# Antibody variants against a Bacteroidales DUF3298 domain-containing protein

Target sequence: MNVPEQVKNEARPLIEQYGDSFDYLGNREGQEAYLFRFPDDATVGFPFLYLFKDGEAMEVTGPGVFDFIDLYTPGIEDADEVGVE

Starting antibody Fv: VH: DVQLQESGPSLVKPSQTLSLTCSVTGDSVTNRYWSWIRKFPGNRLEYMGFVYNDDISDYNPSLKSRISITRDTSKNQYYLDLNSVTTEDTATYYCANGSGKYWGQGTLVTVSA VL: DIVLTQSPATLSVTPGNSVSLSCRASQSIYFFLHWYQQKSHESPRLLIKYTSIRESGIPSRFSGSGSGTDFTLSINSVETEDFGMYFCQQVLGDNFTFGGGTKLEIK

In silico complex, binder last:
């Protein structure tokens, strides 16, 4: 996987501690989303998501990260919706 | 089908602790995070805080000295405790899931002597 | 703390006309903004998530736009069922503050 260098720079503290493993979630209107993949034995809090557009990277974490991940991960987004369709 | 329902007292005396329960069906309180929000007379909404797990909760800075939000995974419930209430805590209290898609019906709590 | 200022406080409109509601953040929240509708005696209803994404089941006459500090909720051809309160909420970080609200009322 070709993770943008700007994303790796934003994630540098995590990469140095846990390795440089990411999941690509997709692209929405030119913005790419990369989810940091922690080792299975790591004790972690909220996910760390990295958004990349026009050569700039932004880190998203904390409780709101789940709602944003759901935009790229249909199964989780479907679990938040009640039988509309 | 996710549903949330608030329960607890409708009248609380000043200086007491307001304790509310949110009962969740159709989802697990272990999934993501769960919030409390209140609406004051005059239609102002205030985000009160959330619970994520036993070690991670966070609160509106204006309430941080007197609020606690906790969960009980065996009952699939989460709770609001608001200490040292005053008449200015009179509001309709809502529980909601993290995404804001599902809300309880709301419960009016009046703080009065 | 991020402050959201909604304007106008009250907006009177004749059904069939279109309106725009403003939400302004005290610092950049990028696109991390939700819009809710709340009618009398009802719970808030999520309309728009992340500035511009309509929640499932929300009529297409509702749309959102903006970025950074300036955000707009647009309602094309207002219907009588649309009257009520509208709130913006910022969802950046861990304290998800609400704006003061805009009351949409019949003219």

The site centers on a helical stretch of the target, Pro63 to Leu71, flanked by loop residue Phe46 and strand residues including Met58 and Val60. Numbering is sequential along each chain. Structures and changes in binding come from computer prediction, not laboratory measurement. Each variant builds on the best design so far, and its mutations carry forward only if it comes out ahead.

## The helix and neighboring loops

What happens with light-chain leucine in place of Ile53 (CDR-L2) and arginine in place of Phe96 (CDR-L3)?

Prediction: The variant comes out far behind. The original residues rest against target Leu71 and Pro63, respectively. No reliable binding arrangement emerges, so neither mutation can be singled out.

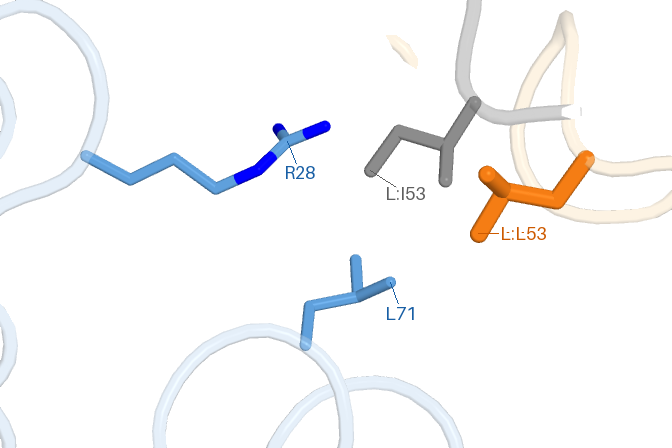
Leucine in place of light-chain Ile53 near target Arg28 and Leu71, with the old side chain gray, the new orange and target residues blue. Here and below, any dashes link polar atoms that lie close in one sampled model; the text counts only contacts that most of the models share.

What about valine in place of light-chain Phe96?

Prediction: This also falls far behind, with no dependable placement on the target. Target Pro63 may need the broad ring, which neither small valine nor charged arginine supplies.

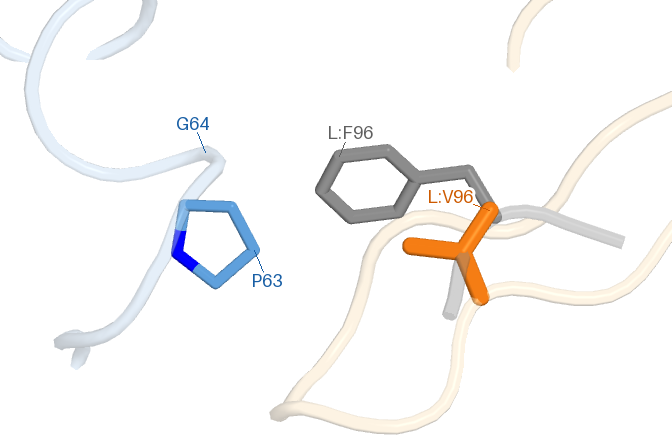
Valine in place of light-chain Phe96, with target Pro63 and Gly64.

How does heavy-chain CDR-H3 take aspartate in place of Gly98 and glycine in place of Ser99?

Prediction: It comes out behind. Both original residues graze target Asp67. The added acid might repel it, but the modelled complex is too uncertain to tell.

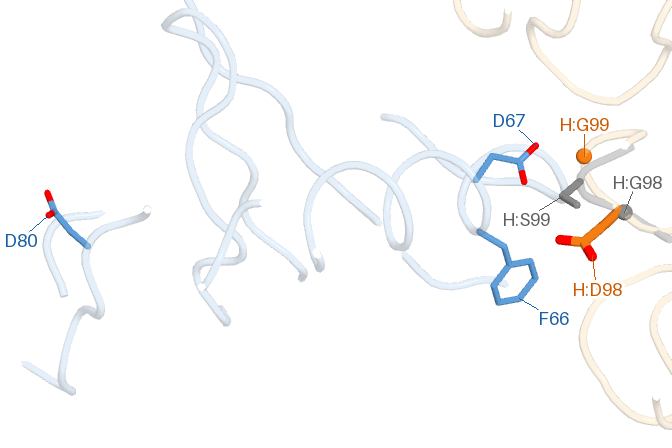
Aspartate and glycine in place of heavy-chain Gly98 and Ser99, with target Phe66, Asp67 and Asp80.

What follows from phenylalanine in place of heavy-chain Ile56 (CDR-H2) and threonine in place of light-chain Val91 (CDR-L3)?

Prediction: The pair lands behind. Ile56 lies against target Phe46, while Val91 has no consistent contact. The variant's position is unresolved, leaving the cause open.

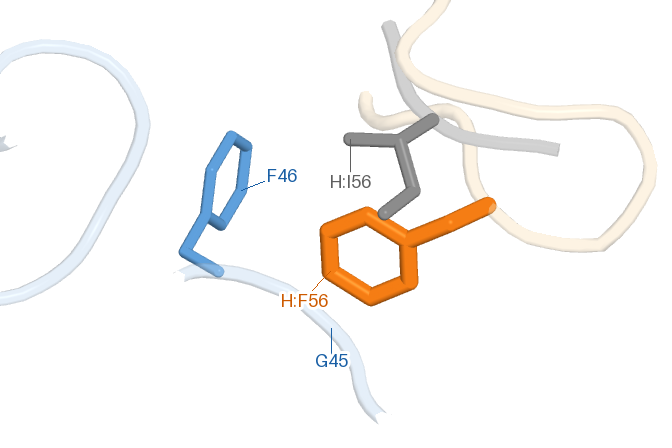
Phenylalanine in place of heavy-chain Ile56, with target Gly45 and Phe46.

What does tyrosine in place of light-chain Asp94 (CDR-L3) do?

Prediction: It comes out far ahead and becomes the best design so far. Aspartate touches only target Pro63, whereas tyrosine also covers Phe46 and Gly62. A ring probably suits this largely nonpolar patch better than a charge. Heavy-chain Ser99 also settles against target Asp67.

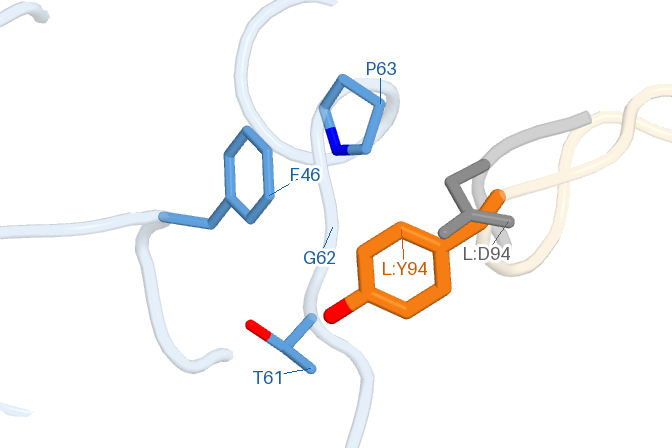
Tyrosine in place of light-chain Asp94, with target Phe46, Thr61, Gly62 and Pro63.

How does glycine in place of heavy-chain Arg32 (CDR-H1) fare?

Prediction: The variant drops behind. Arginine forms salt bridges with target Asp67 and Asp70, leans on Phe66 and hydrogen-bonds to its backbone. Glycine does none of this, and heavy-chain Tyr33 loses its hydrogen bond to target Asp67.

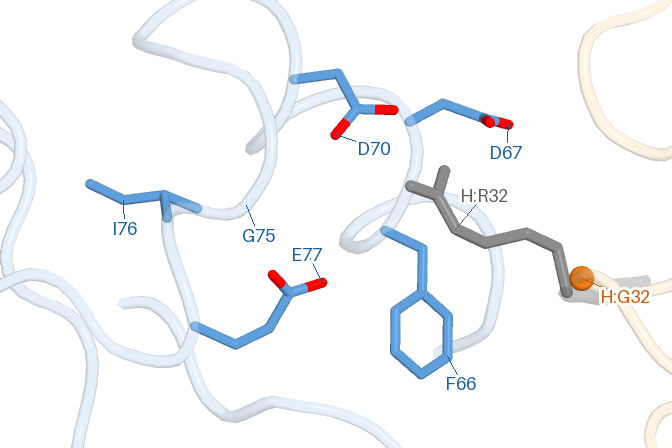
Glycine in place of heavy-chain Arg32, with target Phe66, Asp67 and Asp70.

What about tyrosine in place of both heavy-chain Ser99 and light-chain Gly93 (CDR-L3)?

Prediction: Together they come out behind. Tyr99 still touches target Asp67, but Tyr93 finds no steady partner, and light-chain Tyr94 leaves target Phe46, Gly62 and Pro63. Replacing the neighboring glycine may distort that loop, though neither mutation is tested alone.

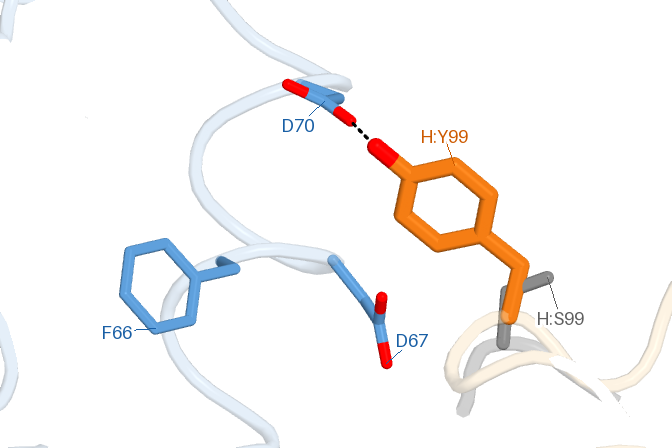
Tyrosine in place of heavy-chain Ser99, with target Phe66, Asp67 and Asp70.

What happens with valine in place of heavy-chain Tyr52 (CDR-H2)?

Prediction: It comes out about level. Valine still meets target Phe46 and Phe66, suggesting that a smaller nonpolar side chain suffices.

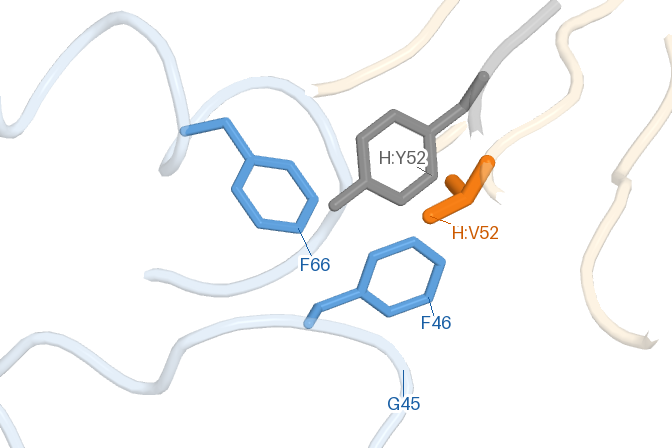
Valine in place of heavy-chain Tyr52, with target Gly45, Phe46 and Phe66.

And histidine in place of heavy-chain Arg32?

Prediction: This one finishes behind. Histidine stays against target Phe66 but loses the backbone hydrogen bond and the salt bridges. Shorter and mostly neutral, it seems a poor partner for target Asp67 and Asp70.

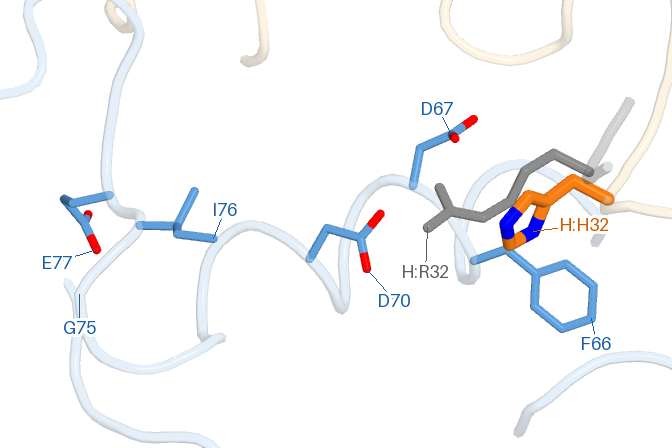
Histidine in place of heavy-chain Arg32, with target Phe66, Asp67 and Asp70.

## The strands and the Phe46 patch

What comes of light-chain aspartate in place of Phe31 (CDR-L1) and phenylalanine in place of Tyr50 (CDR-L2)?

Prediction: The variant moves ahead, and both mutations are kept. Asp31 retains contact with target Phe68 but gives up Gln31 and Leu51. Phe50 still lies against target Asp67, Phe68 and Leu71, without tyrosine's hydrogen bond to the Phe68 backbone. Light-chain Tyr30 gains target Val60. These shifts do not clearly explain the gain or assign it to either mutation.

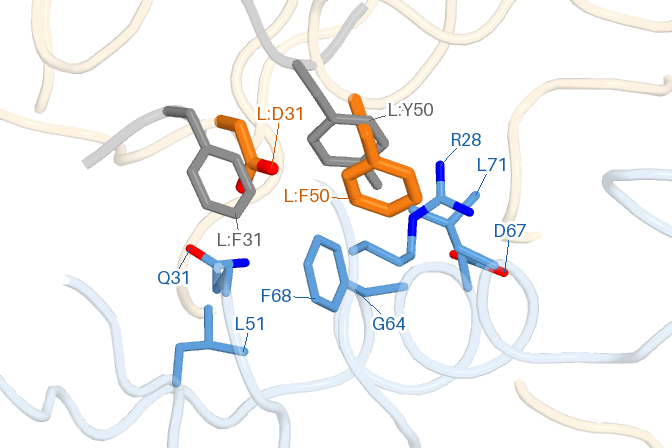
Light-chain phenylalanine in place of Tyr50 and aspartate in place of Phe31, with target Gln31, Leu51, Asp67, Phe68 and Leu71.

How does phenylalanine in place of heavy-chain Ile56 fare alone?

Prediction: It is roughly even, touching target Phe46 as isoleucine does. The earlier setback may therefore reflect light-chain Thr91, although the surrounding design has since changed.

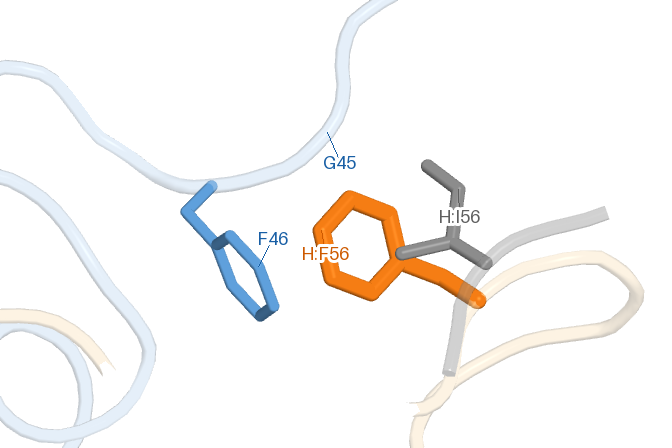
Phenylalanine in place of heavy-chain Ile56, with target Gly45 and Phe46.

What about phenylalanine in place of heavy-chain Tyr52, with leucine in place of light-chain Arg54 (CDR-L2)?

Prediction: The pair comes out level. Phe52 keeps target Phe46 and Phe66, and rests against Gly45 where tyrosine hydrogen-bonds to the backbone. Arg54 only brushes target Glu85, and leucine makes no lasting contact.

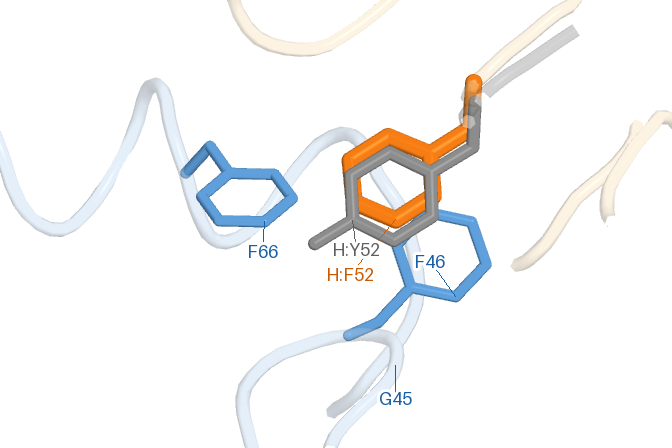
Phenylalanine in place of heavy-chain Tyr52, with target Gly45, Phe46 and Phe66.

What does aspartate in place of heavy-chain Tyr52 do?

Prediction: It falls behind. Aspartate touches target Phe46 but loses Phe66 and the Gly45 hydrogen bond. Since valine and phenylalanine are tolerated, the likely problem is a charge beside the target's aromatic rings.

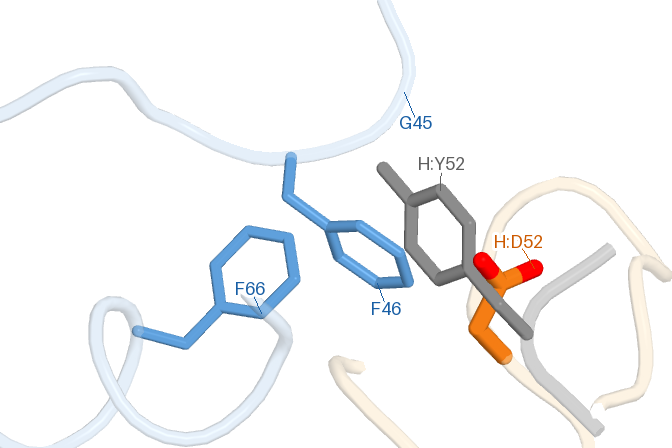
Aspartate in place of heavy-chain Tyr52, with target Gly45, Phe46 and Phe66.

How does light-chain CDR-L1 respond to leucine in place of both Tyr30 and Phe32?

Prediction: The result is behind. Leu30 keeps target Met58 but loses Val60, while Leu32 keeps Phe68 but loses Val60 and Val65. Thinner coverage of this hydrophobic surface is a plausible cause, though the two effects cannot be separated.

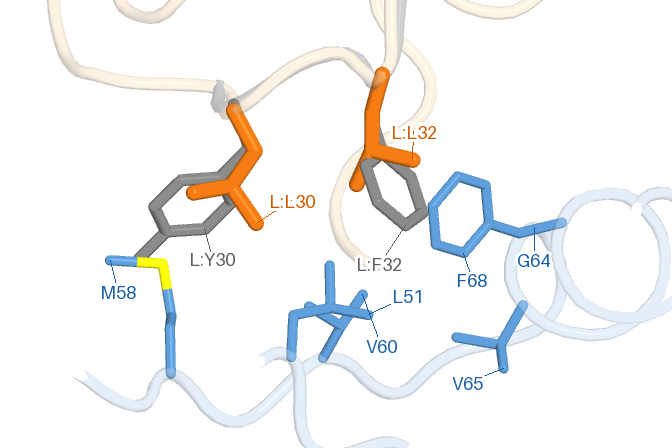
Leucine in place of light-chain Tyr30 and Phe32, with target Met58, Val60, Val65 and Phe68.

What about phenylalanine in place of heavy-chain Tyr52 by itself?

Prediction: Little changes. The ring lies against target Gly45, Phe46 and Phe66, so tyrosine's hydrogen bond appears dispensable.

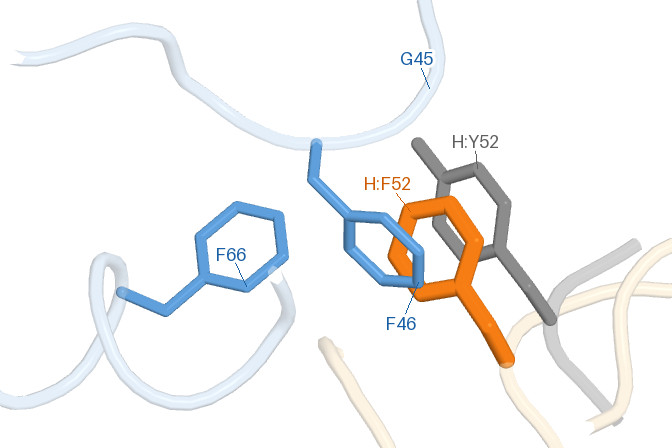
Phenylalanine in place of heavy-chain Tyr52, with target Gly45, Phe46 and Phe66.

## The helix's acidic face and the light-chain loops

What happens with heavy-chain lysine in place of Arg32 and glutamate in place of Ser99?

Prediction: The variant holds about even. Lysine loses the backbone hydrogen bond but still touches target Phe66 and forms salt bridges with Asp67 and Asp70. Glu99 brings a like charge near target Asp67 without an evident net cost. Alongside the glycine and histidine results, this suggests that positive charge matters at position 32.

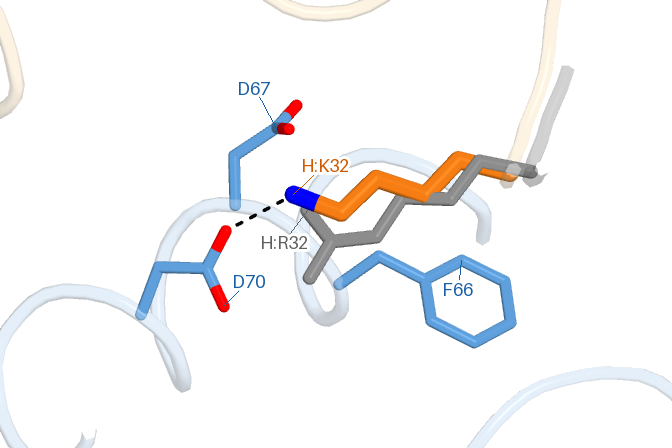
Lysine in place of heavy-chain Arg32, with target Phe66, Asp67 and Asp70.

What about light-chain proline in place of Tyr30 and leucine in place of Arg54?

Prediction: This comes out ahead, and both mutations carry forward. Pro30 keeps target Met58 and trades Val60 for Leu51. Light-chain Asp31 gains a hydrogen bond to target Gln31 and Phe32 reaches target Leu49, while heavy-chain Arg32 loses its backbone hydrogen bond. Proline may favorably shape the loop. Leu54 makes no steady contact and belongs to an earlier level variant, but proline is never tested alone.

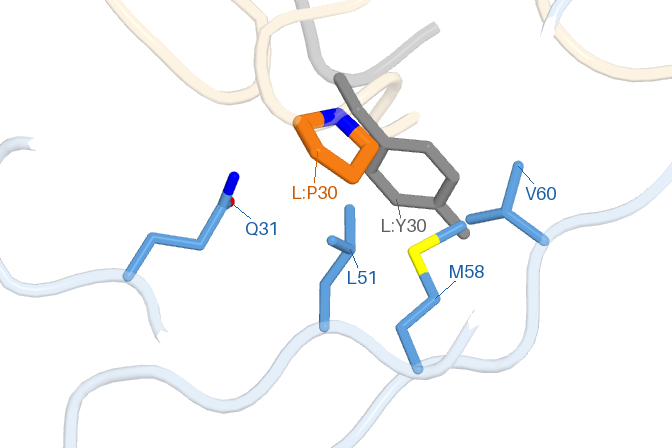
Proline in place of light-chain Tyr30, with target Gln31, Leu51, Met58 and Val60.

What follows from light-chain serine in place of Asp31 and tryptophan in place of Tyr94?

Prediction: The variant ends up behind. Serine loses the hydrogen bond to target Gln31, and tryptophan keeps target Phe46, Gly62 and Pro63 but misses Thr61. Light-chain Phe32 also leaves target Leu49. Either mutation could be responsible.

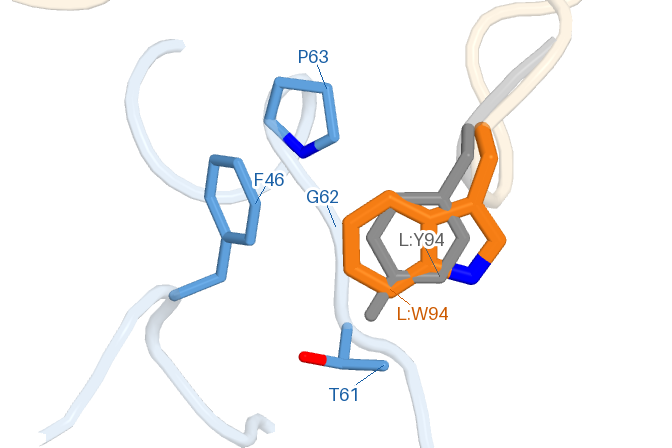
Tryptophan in place of light-chain Tyr94, with target Phe46, Thr61, Gly62 and Pro63.

## The interface as a whole

The best design overall carries light-chain Pro30, Asp31, Phe50, Leu54 and Tyr94, with the heavy chain unchanged. It comes out far ahead of the start in the prediction, with a confidently modelled interface.

Its sequence: VH: DVQLQESGPSLVKPSQTLSLTCSVTGDSVTNRYWSWIRKFPGNRLEYMGFVYNDDISDYNPSLKSRISITRDTSKNQYYLDLNSVTTEDTATYYCANGSGKYWGQGTLVTVSA VL: DIVLTQSPATLSVTPGNSVSLSCRASQSIPDFLHWYQQKSHESPRLLIKFTSILESGIPSRFSGSGSGTDFTLSINSVETEDFGMYFCQQVLGYNFTFGGGTKLEIK

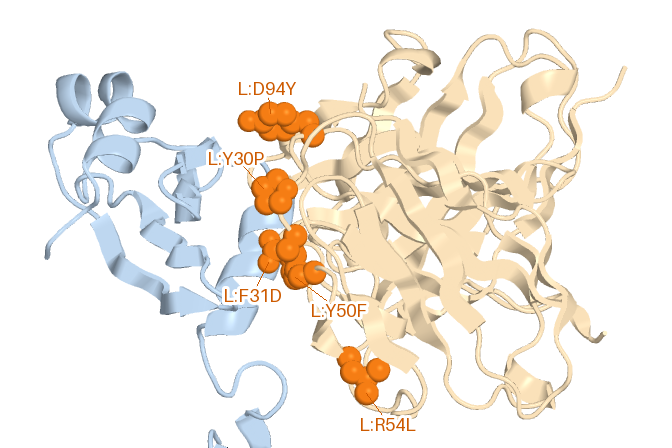
The final complex, with the target pale blue, the antibody pale orange and side chains that differ from the start as orange spheres.

The predictions favor aromatic cover around target Pro63, from light-chain Tyr94 and Phe96, alongside heavy-chain Tyr33 and Phe50. Target Asp67 and Asp70 call for a long, positive side chain at heavy-chain position 32. Target Phe46 and Phe66 accept nonpolar partners of varied size at heavy-chain position 52.

Across the strands and helix, the favored combination puts light-chain Pro30 against target Leu51 and Met58, Asp31 in a hydrogen bond with target Gln31, and the Phe32 and Phe50 rings against target Phe68, though their individual contributions are unresolved.

The predictions argue against shrinking light-chain Phe96, removing the charge of heavy-chain Arg32, or placing aspartate at heavy-chain 52 or light-chain 94. More tentatively, they discourage bulk at light-chain Gly93 and leucines at light-chain 30 and 32 together.